Researcher: The surface this binder covers, on a nucleoside kinase from Bacillota, is a largely hydrophobic helix face bordered by loops and a short strand. The binder is a 66-residue miniprotein that lays two helices against it.

The target sequence is: MTPTRKQQLFLISGASCVGKSTLCEELFHRETAYIVLESDLIWREVYDTPEDNYRAFRQVWMRICSNVSQIGLPVVLCGCAIPEQFEALPERALFTETHYLAAVCNDAEMRRRICEGRGVTDEKWIRSSLDFNRWLRENAGQTTPKITLLDTTSLTPQQAAVLADRWITERLKP

The starting binder is: LSRGYSKAQLRRMYERRRAVLELIIEKLEEFAAEKRAAGDDEEADRLEELAAHAKELKRRNDEEYQ

This is the structural model for those sequences.
Amino acid sequence: MTPTRKQQLFLISGASCVGKSTLCEELFHRETAYIVLESDLIWREVYDTPEDNYRAFRQVWMRICSNVSQIGLPVVLCGCAIPEQFEALPERALFTETHYLAAVCNDAEMRRRICEGRGVTDEKWIRSSLDFNRWLRENAGQTTPKITLLDTTSLTPQQAAVLADRWITERLKP
Amino acid sequence: LSRGYSKAQLRRMYERRRAVLELIIEKLEEFAAEKRAAGDDEEADRLEELAAHAKELKRRNDEEYQ
């Protein structure tokens, strides 16, 4: 019987405007021991299924990530992902380990970034983003597996990428 | 600070992206065929739309490298 090989999936999440997208772009441009994918890469409106909480799209992505990892590098999937959304999926069995990181920032800085960086006036969207950011800060220690928090309040995108890279590479060690 | 990449670094980045997109396309087409064979034509059509989008992304990647 051959030994079971490590098959890891790294998931990076965060609310809008906390710096997740710029963090993930910085990771993509580094020469790294992993492949960075953004879940919106192949997004199409035919998968807009809020009634099942986008389950089908998440299942497709887990199968894709498993196949991409066969190139020989682990995969980092960037998107809105928490353990509840992925750990119960049948496709979770394609991986031996899942690791969750979430970019967060404090309320004042997040509100500043929403107002100044995007010019958004949709109060429902703003409230949803703030609620998710607070949920992550308050609940990351209660999920299974736990979510590692990366506080971006005082970080540049480059600084956040260095920390995220360290988080990934530390978990790639045998 | 400039974020310039060498020609060799850019080549490796574009080759990695192309290889990933080729795998994504192949797997999406396989998933669509599975759903088609099971009679789930609606999901098969959705997966084919994702595959077509991935093919366009691959085409753009190849053009940007040229």

Modeller: All the structures and binding effects here are predictions from assessing modelled interfaces, not measurements.

Researcher: In the binder's first helix, R16 hydrogen-bonds to the backbone of target Y34. What does R16→L do?

Modeller: It is predicted to impair binding severely, and no reliable bound arrangement emerges. Leucine's side chain cannot donate a hydrogen bond, so an anchor to the target backbone is probably lost. The starting design remains the current lead.

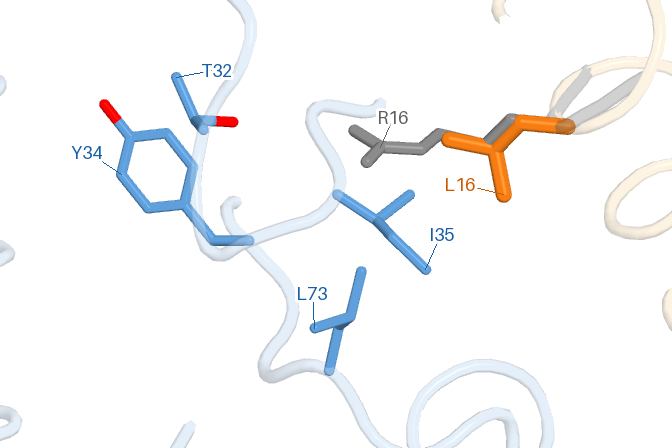
R16→L, overlaid on the earlier pose near target T32, Y34, I35 and L73, with the old side chain gray, the new one orange and target residues blue. Dashes in these pictures mark polar contacts in a single prediction; the text goes by what most predictions agree on, which may be fewer bonds.

Researcher: Its neighbor R17 rests against target F28. How does R17→V fare?

Modeller: It scores far below the current lead, again without a trustworthy pose, and is dropped. Arginine's long side chain can lie against an aromatic ring, and valine may simply be too short to reach.

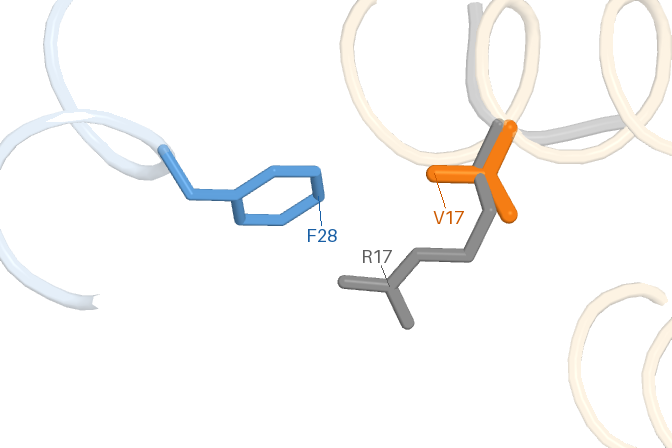
R17→V, overlaid on the earlier pose beside target F28.

Researcher: Further along that helix, binder K27 touches target N67. What about K27→H?

Modeller: That is predicted to improve binding, and the variant becomes the current lead. H27 hydrogen-bonds to target R63 and fits against R63, I64 and N67, while binder R46 gains a salt bridge to target E51. A compact, mostly uncharged ring may suit the neighborhood of R63 better than a positive lysine.

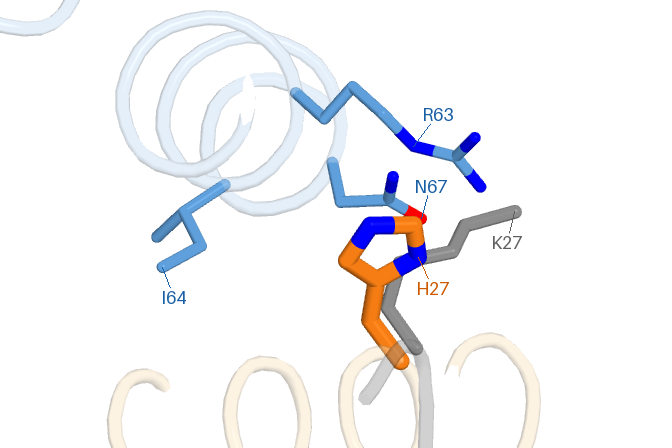
K27→H with target R63, I64 and N67.

Researcher: In this lead, Y5, in the binder's opening loop, only grazes target H29, R30 and E31. What happens with Y5→F?

Modeller: The variant scores level with the current lead, which stays. F5 just brushes H29, so the tyrosine hydroxyl appears to contribute little.

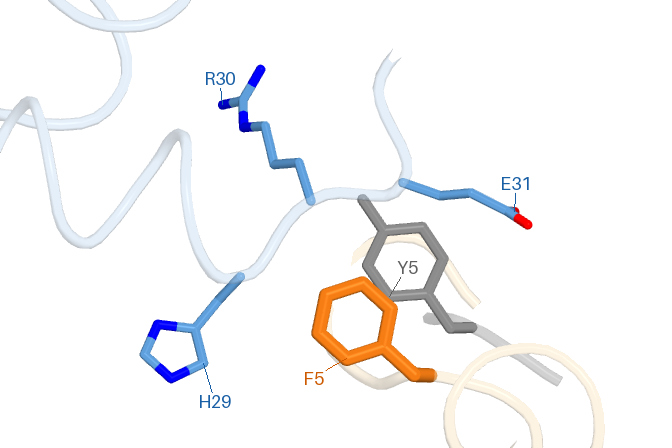
Y5→F with target H29, R30 and E31.

Researcher: Binder R17 now both leans on target F28 and hydrogen-bonds to its backbone. And R17→Y?

Modeller: It is computed to be unfavorable and is not kept. Y17 reaches target F28 and L41, but the backbone hydrogen bond disappears, and binder H27 loses touch with target I64. The added hydrophobic contact apparently does not cover those losses.

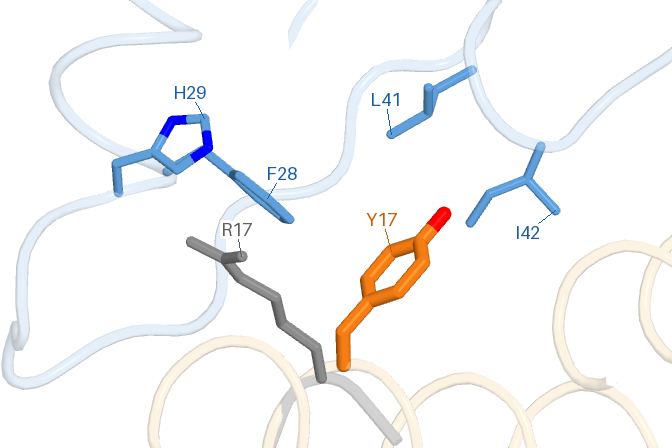
R17→Y with target F28, H29, L41 and I42.

Researcher: Binder H27 has its hydrogen bond to target R63 and its contacts with R63, I64 and N67. Where does H27→S land?

Modeller: It scores above the histidine design and takes over as the current lead. S27 gives up those contacts and hydrogen-bonds to target N67, while binder E49 forms a salt bridge with target R44. A small polar group may let the helices settle together more comfortably, though the contacts alone do not explain the gain.

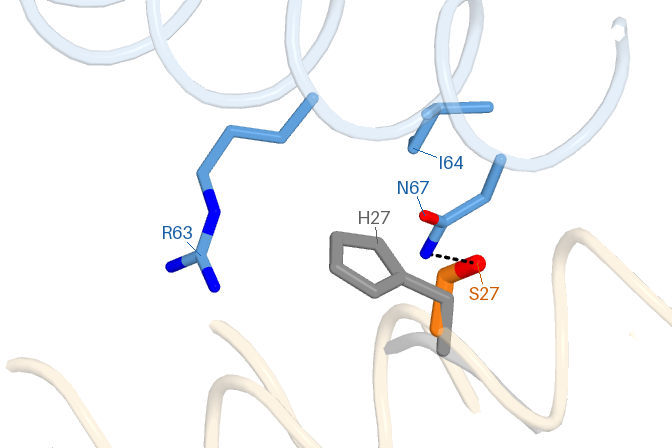
H27→S with target R63, I64 and N67.

Researcher: On the binder's second helix, L50 nestles among target I42, R44 and Y47. What comes of L50→Y?

Modeller: It is predicted to impair binding, so leucine stays. Y50 meets target I42, W43, V46 and Y47 but not R44, and binder E49 and H53 also stop lying against R44. The larger ring probably disturbs the fit along this target loop.

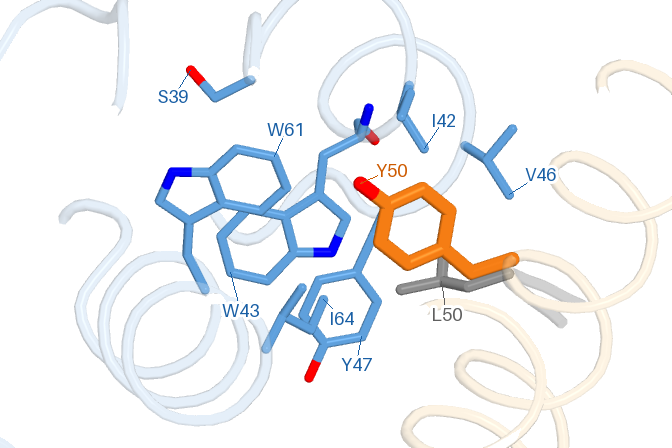
L50→Y with target S39, I42, W43, V46, Y47, W61 and I64.

Researcher: One turn away, binder R46 lies across target V46 and Y47. How about R46→K?

Modeller: Predicted binding is essentially unchanged, and the current lead stands. K46 touches the same residues, suggesting that the hydrocarbon stretch common to both side chains does the work.

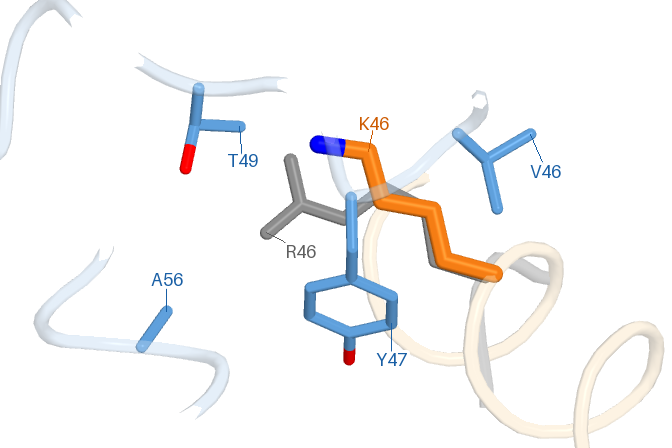
R46→K with target V46, Y47, T49 and A56.

Researcher: In the current lead, binder Y5 hydrogen-bonds to the backbone of target H29. What does Y5→W give?

Modeller: It scores about the same and is not adopted. W5 rests on H29 without that bond, and binder R17 gains a hydrogen bond to H29. This edge of the interface seems able to swap contacts at little cost.

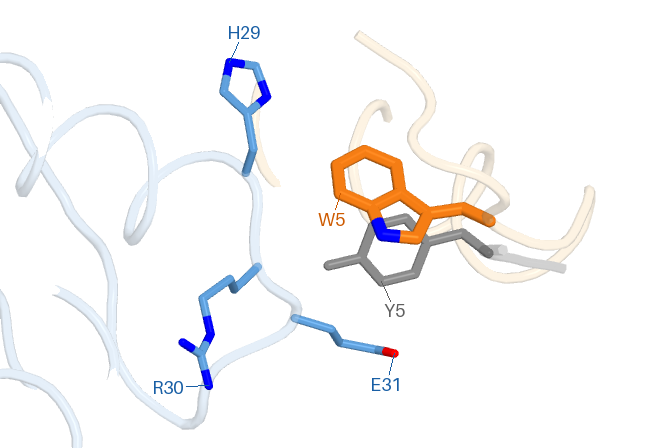
Y5→W with target H29, R30 and E31.

Researcher: With S27 in place, binder R17 lies against target F28 without the backbone hydrogen bond. What does R17→Y do in this setting?

Modeller: Here it is computed to be neutral, so R17 stays. Y17 keeps the F28 contact. Target N67 loses its hydrogen bond to binder S27 but bonds to binder E26 and the L23 backbone. Tyrosine may be tolerated now because it is long enough to reach F28 and the arginine has no hydrogen bond to forfeit.

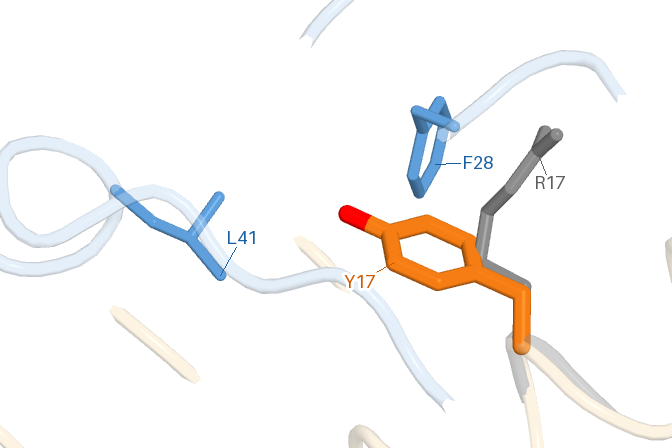
R17→Y with target F28 and L41.

Researcher: Back at binder L50, among target I42, R44 and Y47, what is the effect of L50→V?

Modeller: It scores below the current lead and is set aside. V50 touches target I42, V46 and Y47 but misses R44, and binder E49 no longer lies against R44 either. Valine probably underfills the space, which together with tyrosine suggests a narrow size preference.

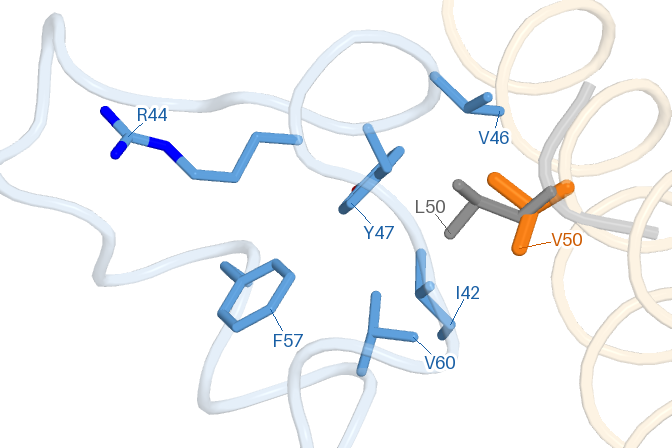
L50→V with target I42, R44, V46, Y47, F57 and V60.

Researcher: Binder L23, in the first helix, sits against target V68 and I71. And L23→K?

Modeller: No real change in binding is predicted, and the current lead holds. K23 keeps those contacts, touches target N67, bonds to it through its backbone and hydrogen-bonds to target Q70. Meanwhile binder M13 loses target H29, R30 and E31. Lysine's carbon chain seems to stand in for leucine, with gains and losses perhaps cancelling.

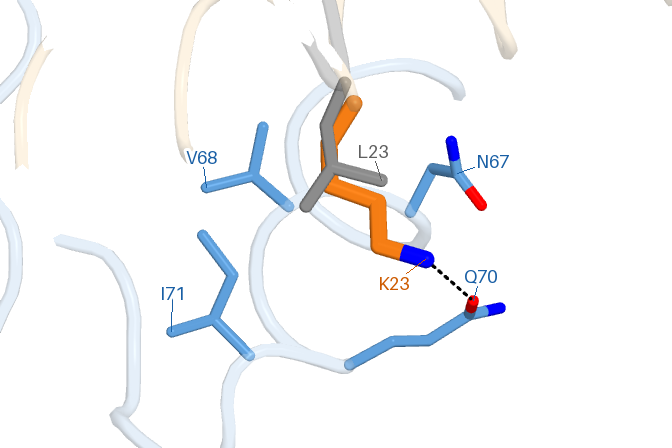
L23→K with target N67, V68, Q70 and I71.

Researcher: Binder R16 now hydrogen-bonds to the backbone of both T32 and Y34 on the target. What follows from R16→D?

Modeller: The substitution is computed to be strongly unfavorable and is discarded. D16 makes no lasting contact, binder R12 loses its salt bridge to target E31, and binder M13 slips off R30 and E31. Like leucine, aspartate offers no side-chain donor for backbone carbonyls, the likely common cause.

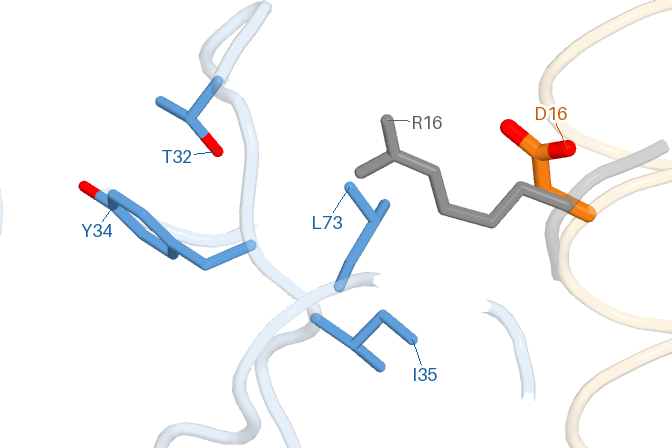
R16→D with target T32, Y34, I35 and L73.

Researcher: Binder Y5 still has its hydrogen bond to the backbone of target H29. How does Y5→E compare?

Modeller: It scores on a par with the current lead, which is retained. E5 has no persistent contact with the target, though binder R46 gains a bond to the backbone of target V46. Alongside phenylalanine and tryptophan, this suggests that position 5 carries little of the interface.

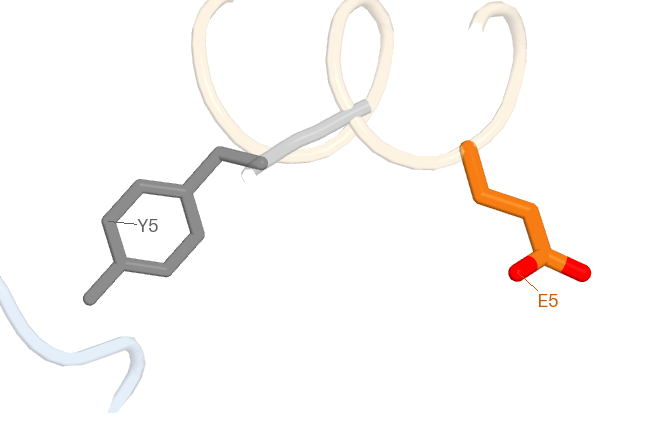
Y5→E, with the old binder overlaid on the new pose and no target residue close enough to be drawn.

Researcher: What about L50→K, replacing the binder leucine that contacts target I42, R44 and Y47?

Modeller: That is predicted to impair binding greatly, so L50 remains. K50 hydrogen-bonds to the backbone of target I42 and touches I42, W43 and Y47. However, binder E49 loses its contact and salt bridge with target R44, and binder R46 leaves target V46. A positive charge in a hydrophobic spot near R44 probably costs more than the new bond returns.

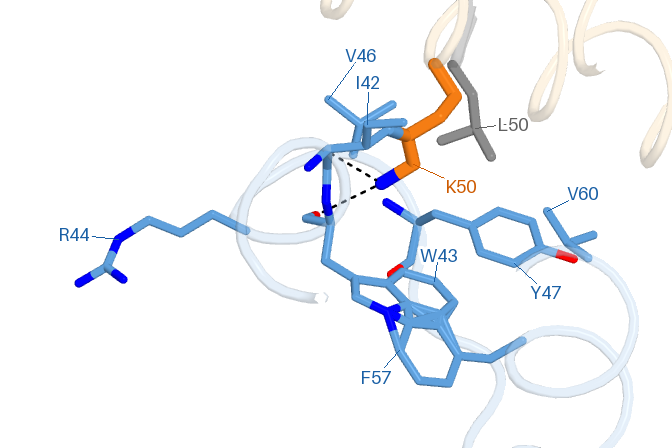
L50→K with target I42, W43, R44, V46, Y47, F57 and V60.

Researcher: Binder F31, in the first helix, lies against target R63. What does F31→Y do?

Modeller: It is computed to make little difference and is not carried forward. Y31 keeps R63 and adds target V60, while target N67 trades binder S27 for E26 and the L23 backbone as hydrogen-bond partners. The shared aromatic ring probably provides the useful contact.

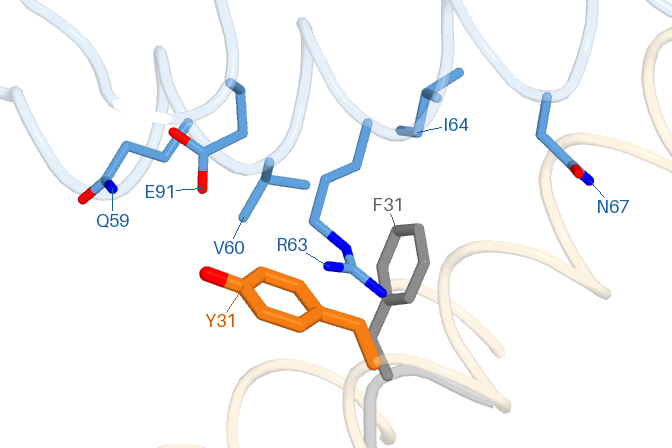
F31→Y with target Q59, V60, R63, I64, N67 and E91.

Researcher: Which design is best overall?

Modeller: The S27 design, which differs from the start only by K27→S, reached by way of histidine. It scores far above the starting binder, and its interface is predicted with confidence.

Its sequence is: LSRGYSKAQLRRMYERRRAVLELIIESLEEFAAEKRAAGDDEEADRLEELAAHAKELKRRNDEEYQ

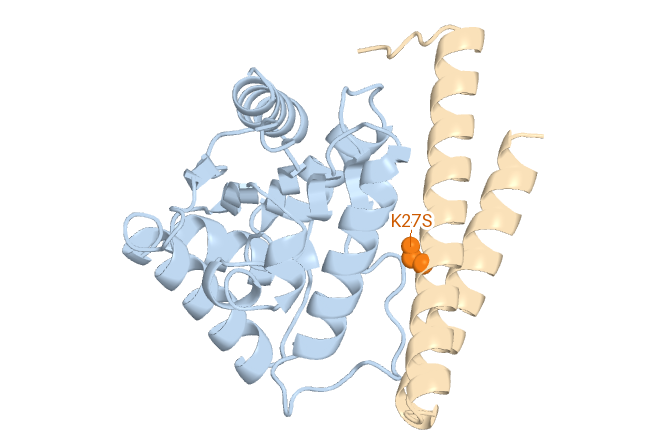
The whole final complex, with the target pale blue, the binder pale orange and the side chain that differs from the start shown as orange spheres.

Researcher: So what does this target want from a binder?

Modeller: The predictions favor arginine at binder position 16, donating hydrogen bonds to the backbone of target T32 and Y34. Position 17 seems to need a side chain long enough to reach target F28, with arginine safer than tyrosine. At position 50 they favor leucine against target I42, R44 and Y47. At position 27, small, polar serine beside target N67 does best, ahead of histidine and then lysine.

Around these, binder V20, I24, L28 and L47 cover the hydrophobic face of the target helix, and binder R12, E34 and E49 form salt bridges with target E31, R63 and R44, though no variant substitutes them. Binder position 5 is permissive, 23 and 46 accept lysine, and 31 takes phenylalanine or tyrosine.

The models argue against leucine or aspartate at binder position 16, valine at 17, and a smaller, bulkier or positively charged replacement at 50. Extra contacts are a poor guide on their own, since several variants gain them with no predicted improvement in binding.